Interviewer: The target is adenosine 5'-phosphosulfate reductase: MSTTLHESAAATPPTAAPRSPAAADARYDTLVATLRDIAAEHPDVVLASSLAAEDMVLTHAIFANDIPIEIFTLDTGRLNPETLGMIDTITAHYGKAIRVVRPDPAAVEQYVTEHGPNAFYESVPLRKACCEIRKVVPLRGALAGHSAWITGQRREQAVTRGELPDREHDPVFGLEKYNPLVLWTQDDVWQTLRRLGVPTNPLHDRGYPSIGCEPCTRAIRPGEDLRAGRWWWESSDSKECGLHAGNVSATPVSVVEFSKRSG

The starting nanobody, numbered sequentially along its chain, is: EVQLLESGGGLVQPGGSLRLSCAASGFTFSIFIMSWVRQAPGKGPEWVSGIEGFSVYTYYADSVKGRFTISRDNSKNTLYLQMNSLRAEDTAVYYCARYINKNSAGEHDYRGQGTLVTVSS

Folding the sequences together gives this model.
Amino acid sequence: MSTTLHESAAATPPTAAPRSPAAADARYDTLVATLRDIAAEHPDVVLASSLAAEDMVLTHAIFANDIPIEIFTLDTGRLNPETLGMIDTITAHYGKAIRVVRPDPAAVEQYVTEHGPNAFYESVPLRKACCEIRKVVPLRGALAGHSAWITGQRREQAVTRGELPDREHDPVFGLEKYNPLVLWTQDDVWQTLRRLGVPTNPLHDRGYPSIGCEPCTRAIRPGEDLRAGRWWWESSDSKECGLHAGNVSATPVSVVEFSKRSG
Amino acid sequence: EVQLLESGGGLVQPGGSLRLSCAASGFTFSIFIMSWVRQAPGKGPEWVSGIEGFSVYTYYADSVKGRFTISRDNSKNTLYLQMNSLRAEDTAVYYCARYINKNSAGEHDYRGQGTLVTVSS
Repeated sequence: MSTTLHESAAATPPTAAPRSPAAADARYDTLVATLRDIAAEHPDVVLASSLAAEDMVLTHAIFANDIPIEIFTLDTGRLNPETLGMIDTITAHYGKAIRVVRPDPAAVEQYVTEHGPNAFYESVPLRKACCEIRKVVPLRGALAGHSAWITGQRREQAVTRGELPDREHDPVFGLEKYNPLVLWTQDDVWQTLRRLGVPTNPLHDRGYPSIGCEPCTRAIRPGEDLRAGRWWWESSDSKECGLHAGNVSATPVSVVEFSKRSG
Repeated sequence: EVQLLESGGGLVQPGGSLRLSCAASGFTFSIFIMSWVRQAPGKGPEWVSGIEGFSVYTYYADSVKGRFTISRDNSKNTLYLQMNSLRAEDTAVYYCARYINKNSAGEHDYRGQGTLVTVSS
């Protein structure tokens, strides 16, 4: 028994010894400095927030330190009430608002009329079509005209993210993507959230380590993979919504062009 | 203006070691992927190693894996290349270069003047 369960992965348990408070403070200070550097390079940079734990670390770092990074969230029309409630919680806690981006209601209505309101359960193509309408297209609109965006992606979150770089060109949306939490573990995230008193989605306390749309998210059991609660009725090969498909590796390519250094 | 200034090259015997440095200025060093690129006499440039900005994850060409170590110190805006077990084929001018990923195709937009490494008995 003890070999299969340490603490519940669903709540906020570390699976290893907690890091020291000094290490957590240093990690957070490094994050703040990194976010300032990104904002300096990209004055128009935005954070796309899912309102989940990782993005709340970023939101706190930005708002508590007055870093000039705009934050927005996608209200897909299918989010848990707890997730929607985070918008008001953020405003109350920080005295600052985030922008809410919504899908085209005509596109949503057409999908529902043609396929049914819950067609995403019926096949992977119908689920991906739902994600395209409710997530990818609105995100593309929100990112249009910006030189960079920030995500809360971390290498630990999945095997396919083991090569996730800290900075890459995002081929889906055609701009720079920064992953400032790339080396953070789940324990790092939660130690920081608890230490800094960051408001978090109440679903995390009920076994939700990964939170998306209500019909596509469930609590996980102890010992399950952190993303087991997402599209659990599909094979593991299909489990992505398209927001991060086609990550471009930072793996070096051939030397193509140098510009002579001026001066 | 972007400046990249390499140093640490020299003459060394096979099996020896050198440490190259690159002082960077004029840009936000900590968020850029940086590379070492080398060019042997009469040959085209060859990518040697790369390192990510703030994650400091590292990459190596097969020809140098296990022998070379790239590192950076973002507080000093400095990139390093520790070269061990040097071989005659490592003889080249070594350049510090800033990597950018342009339209899903990688390239280097700036490089320094280079520092010569000669491995000879």

Designer: All the structures and binding outcomes here are computed predictions rather than measurements.

Interviewer: Is I31V, in the binder's CDR1, likely to strengthen binding?

Designer: No, it is predicted to weaken it greatly. I31 rests against target D37, I38, E41 and Y178, and its backbone hydrogen-bonds to target R167. With valine, no reliable pose emerges. Valine is only one carbon smaller, which suggests that this spot needs filling closely.

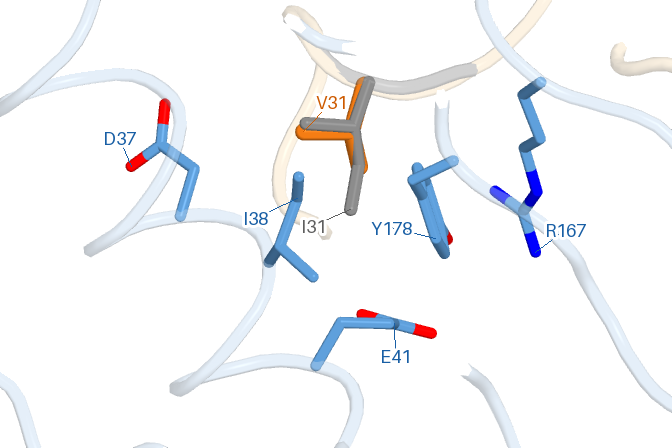
I31V overlaid on the earlier pose, with the old side chain gray, the new one orange, and target D37, I38, E41, R167 and Y178 blue. Only one of the repeated predictions is pictured each time, with dashes for its possible hydrogen bonds; the text goes by what most predictions agree on, which may be fewer bonds.

Interviewer: With S30D in CDR1 and Y59N in CDR2, is binding tightened or loosened?

Designer: Greatly loosened, the prediction says. S30 hydrogen-bonds to target D37, and Y59 lies against target A250, T251 and P252. The variant cannot be placed with confidence. Aspartate may repel D37, and asparagine lacks tyrosine's broad ring, but the effects cannot be separated.

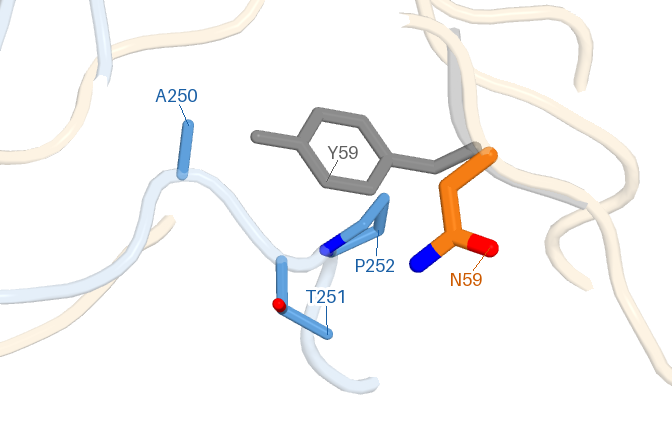
Y59N overlaid on the earlier pose, beside target A250, T251 and P252.

Interviewer: Would the CDR2 variant V56G bind better or worse than the starting design?

Designer: Better, as modelled, so it becomes the incumbent. V56 only grazes target D166, and glycine makes no lasting contact. Binder H108 gains a backbone hydrogen bond with target E257, while binder S55 loses its side-chain bond to D166. Glycine's flexibility may help the loop settle.

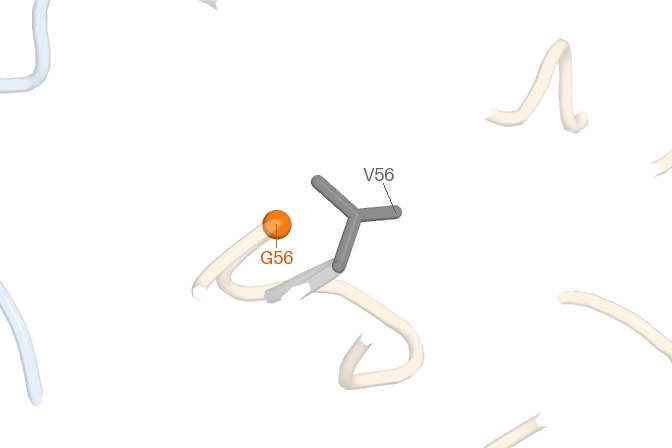
V56G, with no target residue near enough to draw.

Interviewer: Does Y57N, next door, gain or lose affinity against the incumbent?

Designer: It loses a great deal of predicted affinity. Y57 leans on target R155, and the asparagine variant has no dependable pose. A short polar side chain probably cannot replace that packing.

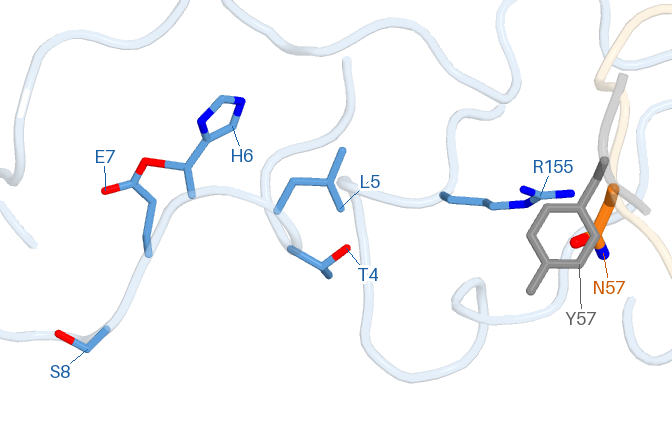
Y57N, with target T4 through S8 and R155.

Interviewer: Is S30N likely to strengthen binding?

Designer: No, it is expected to weaken it. Asparagine keeps the hydrogen bond to target D37, but the pose shifts, bringing binder Y57 against target A11. Perhaps serine's small size lets it make that bond without displacing the binder.

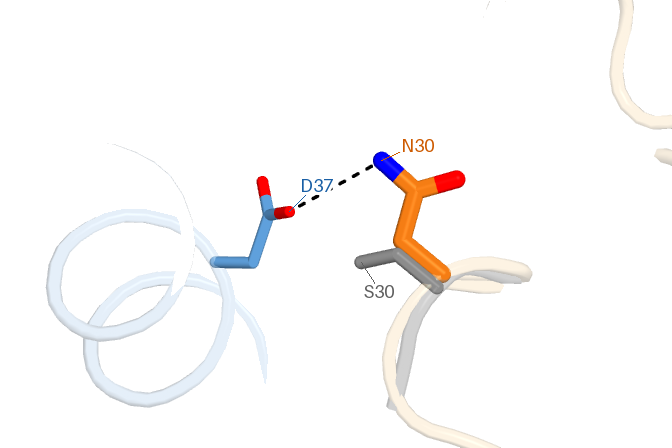
S30N beside target D37.

Interviewer: With Y110N, in CDR3, is binding tightened or loosened?

Designer: Loosened sharply, by the look of the prediction. Y110 only brushes target R261 and S262, yet asparagine leaves no trustworthy pose. Such light contacts don't explain so large a loss.

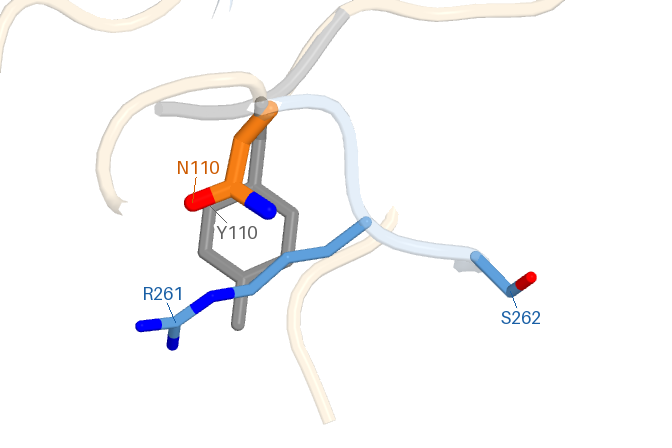
Y110N overlaid on the earlier pose, near target R261 and S262.

Interviewer: Would Y59I bind better or worse than the incumbent?

Designer: Far worse, as computed. In the incumbent, Y59 merely skims target R155, and with isoleucine the binder's placement is uncertain. The contacts offer little explanation, but the result suggests that losing this tyrosine could also have hurt the S30D and Y59N pair.

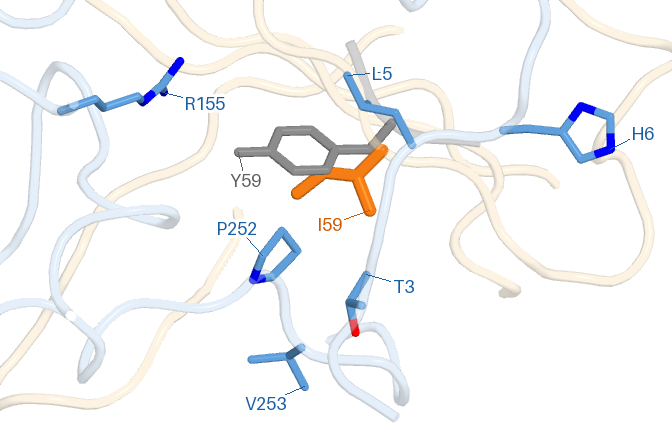
Y59I, with target T3, L5, H6, R155, P252 and V253.

Interviewer: Does F32E, in CDR1, gain or lose affinity?

Designer: Neither; predicted affinity is about conserved, and the incumbent stays. F32 sits against target E41 and R167. Glutamate forms a salt bridge with R167 but lies near the like charge of E41, so the effects may cancel. The pose also shifts: binder P45 and W47 gain packing on the target's C-terminal tail, while binder I31 loses its backbone bond to R167 and binder R111 leaves target F258.

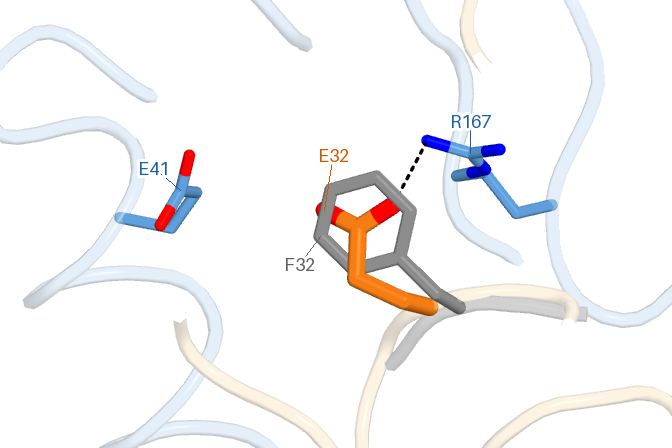
F32E beside target E41 and R167.

Interviewer: Are F32Y and Y57M together likely to strengthen binding?

Designer: Yes, that is the prediction, and both carry forward. Y32 keeps the ring's packing and adds a hydrogen bond to target E41. Flexible M57 still touches target R155 and also reaches the nonpolar P165, V182 and L183. Elsewhere, binder W47 meets target P252 and binder R111 gains a backbone bond to target S262, though binder E52 loses its salt bridge with R155. Either mutation could account for the gain.

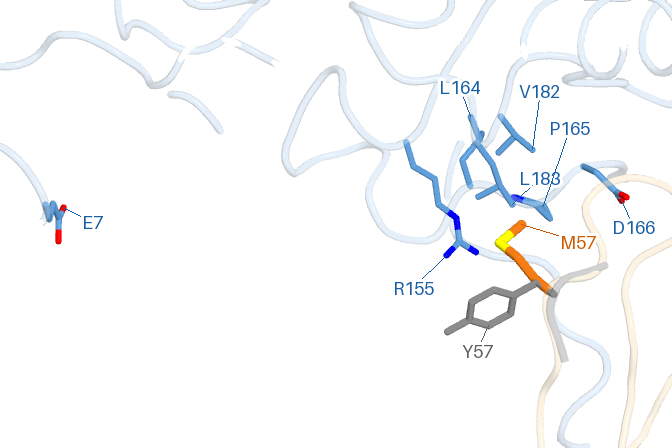
Y57M among target residues including R155, P165, V182 and L183.

Interviewer: With I33A, in CDR1, is binding tightened or loosened?

Designer: Tightened, as modelled, making this the new incumbent. I33 has only glancing contact with target D166 and R167, and alanine has no persistent contact. Binder M57 now also packs against target A11, T12 and P13, while binder W47 leaves target P252. Removing bulk may indirectly let the target's N-terminal stretch settle against CDR2.

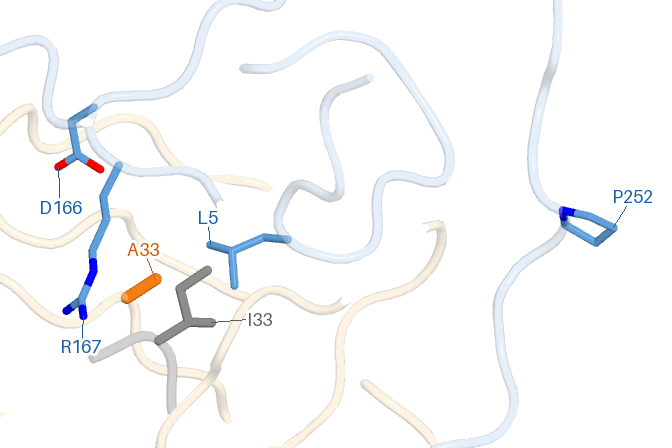
I33A, with target L5, D166, R167 and P252.

Interviewer: Would N103H, in CDR3, bind better or worse than the incumbent?

Designer: Worse, according to the prediction. N103 has no regular partner, and histidine just grazes target E168 and G246. Binder Y59 and N101 gain hydrogen bonds to target R155 and the H169 backbone, respectively, but binder E107 ends up near target E257. That repulsion might outweigh the new bonds.

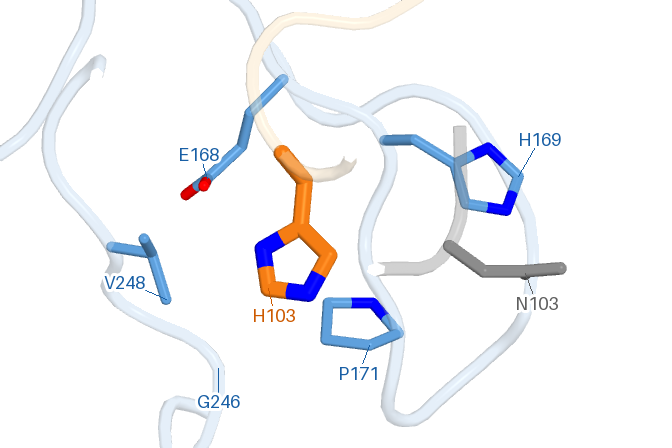
N103H with the old binder overlaid on the new pose, near target residues including E168, H169 and G246.

Interviewer: Does N101S, in the same loop, gain or lose affinity?

Designer: Neither; computed affinity is about level, so N101 stays. Asparagine lightly touches target E168 and H169, whereas serine packs against E168. Either small polar side chain seems acceptable.

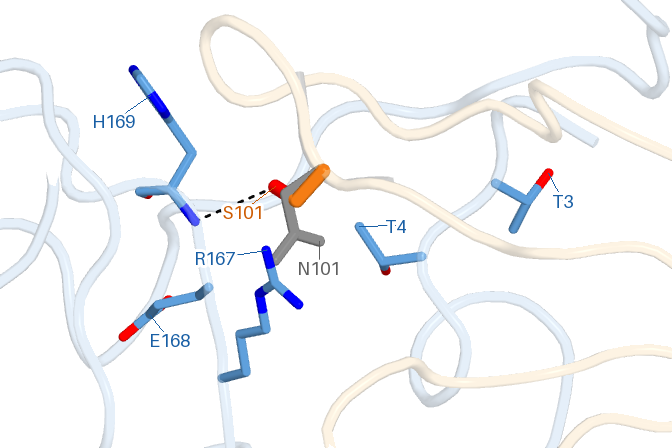
N101S, with target T3, T4, R167, E168 and H169.

Interviewer: Is M57E likely to strengthen binding?

Designer: No, weaker binding is predicted. Glutamate forms a salt bridge with target R155 but gives up methionine's packing on target A11, T12, P13 and L183. Binder S55 regains its bond to target D166, yet binder I31 and E52 lose hydrogen bonds to target R167 and D166, respectively, and binder F54 leaves target Y178. The charge pair apparently cannot repay the lost packing.

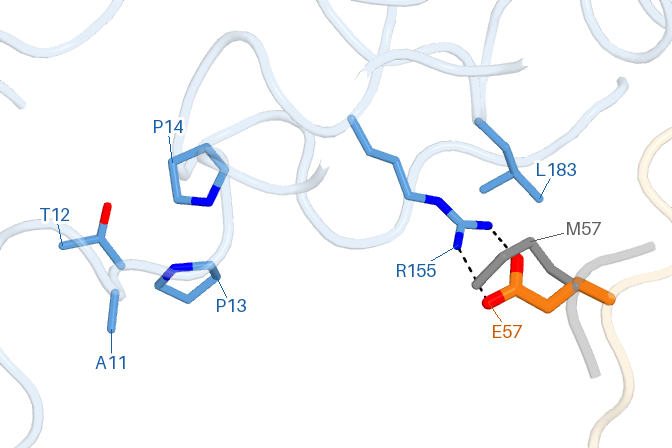
M57E, with target A11 through P14, R155 and L183.

Interviewer: With F54V in CDR2 and Y110K in CDR3, is binding tightened or loosened?

Designer: Greatly loosened in the prediction. F54 nestles among target T34, D166, Y178, N179 and P180, with a backbone bond to D166, and Y110 now rests on target K260 and S262. The variant finds no convincing pose. Valine may underfill the F54 site and lysine may repel K260, but neither mutation is tested alone.

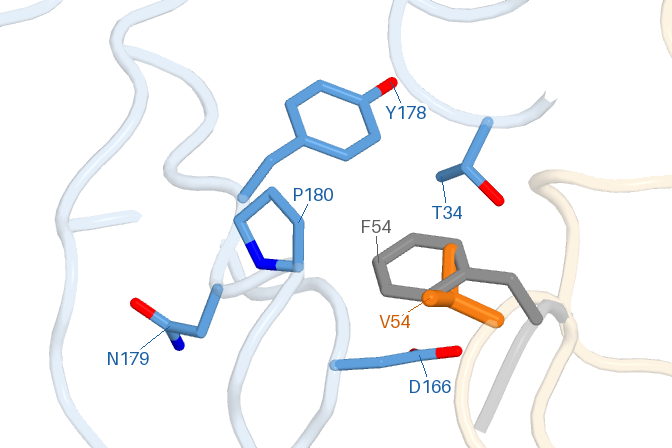
F54V overlaid on the earlier pose, among target T34, D166, Y178, N179 and P180.

Interviewer: Would M57F with N103F bind better or worse than the incumbent?

Designer: It is expected to bind worse. F57 touches the same target residues as methionine, and F103, like asparagine, finds no stable partner. Binder T58 loses its side-chain hydrogen bond to the backbone of target T12. A rigid ring at 57 might disturb its neighbour, but N103F could also be responsible.

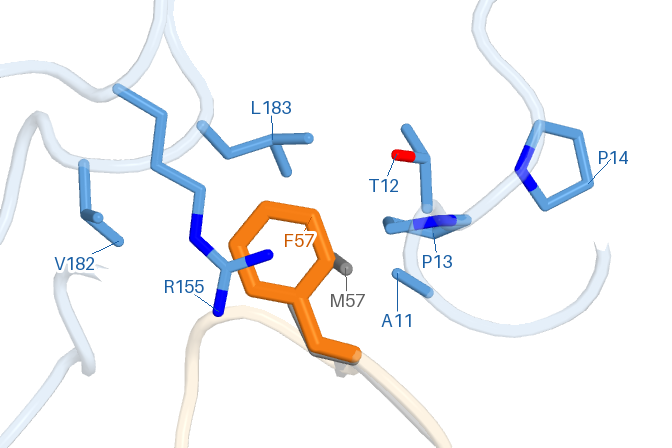
M57F, with target A11 through P14, R155, V182 and L183.

Interviewer: Which design is best overall?

Designer: The one carrying F32Y, I33A, V56G and Y57M. It is predicted to bind far better than the start, with a confidently modelled interface. Its sequence is: EVQLLESGGGLVQPGGSLRLSCAASGFTFSIYAMSWVRQAPGKGPEWVSGIEGFSGMTYYADSVKGRFTISRDNSKNTLYLQMNSLRAEDTAVYYCARYINKNSAGEHDYRGQGTLVTVSS

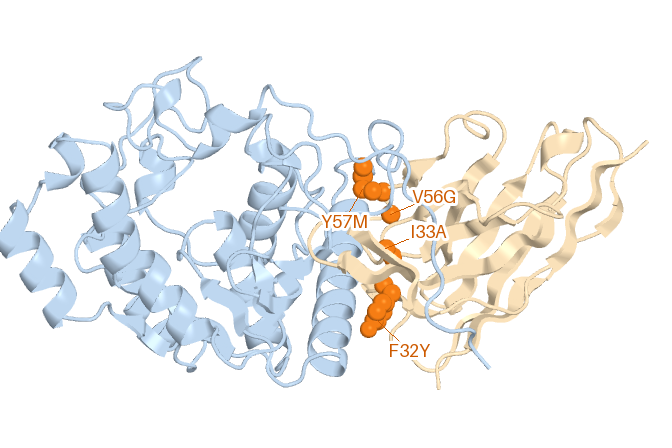
The whole final complex, with the target pale blue, the binder pale orange and the side chains that differ from the start as orange spheres.

Interviewer: What does this target want from a binder?

Designer: In CDR1, the predictions favor a small hydrogen-bonding serine at 30 facing target D37, and a full-sized isoleucine at 31 against target I38 and Y178. Tyrosine at 32 suits target E41 and R167, though that position tolerates change.

In CDR2, they favor backbone bonds from binder residues 53 to 55 to target D166, the F54 ring against target Y178 and P180, and a flexible nonpolar side chain at 57 spanning target A11 to P13, R155 and L183. The evidence for Y32 and F54, and for methionine over a ring at 57, comes from paired mutations. Small residues are preferred at binder positions 33 and 56, which hardly meet the target.

The target's C-terminal tail is held by the framework and CDR3. Binder V37, P45 and H108 pack around target V256 and F258, and the backbone of binder residues 108, 109 and 111 pairs with the tail, though none of these positions is varied.

The predictions argue against shrinking binder I31, enlarging S30, putting asparagine or glutamate at 57, or placing histidine at 103. They also favor keeping Y59 and Y110, whose replacement is costly even when their contacts look slight.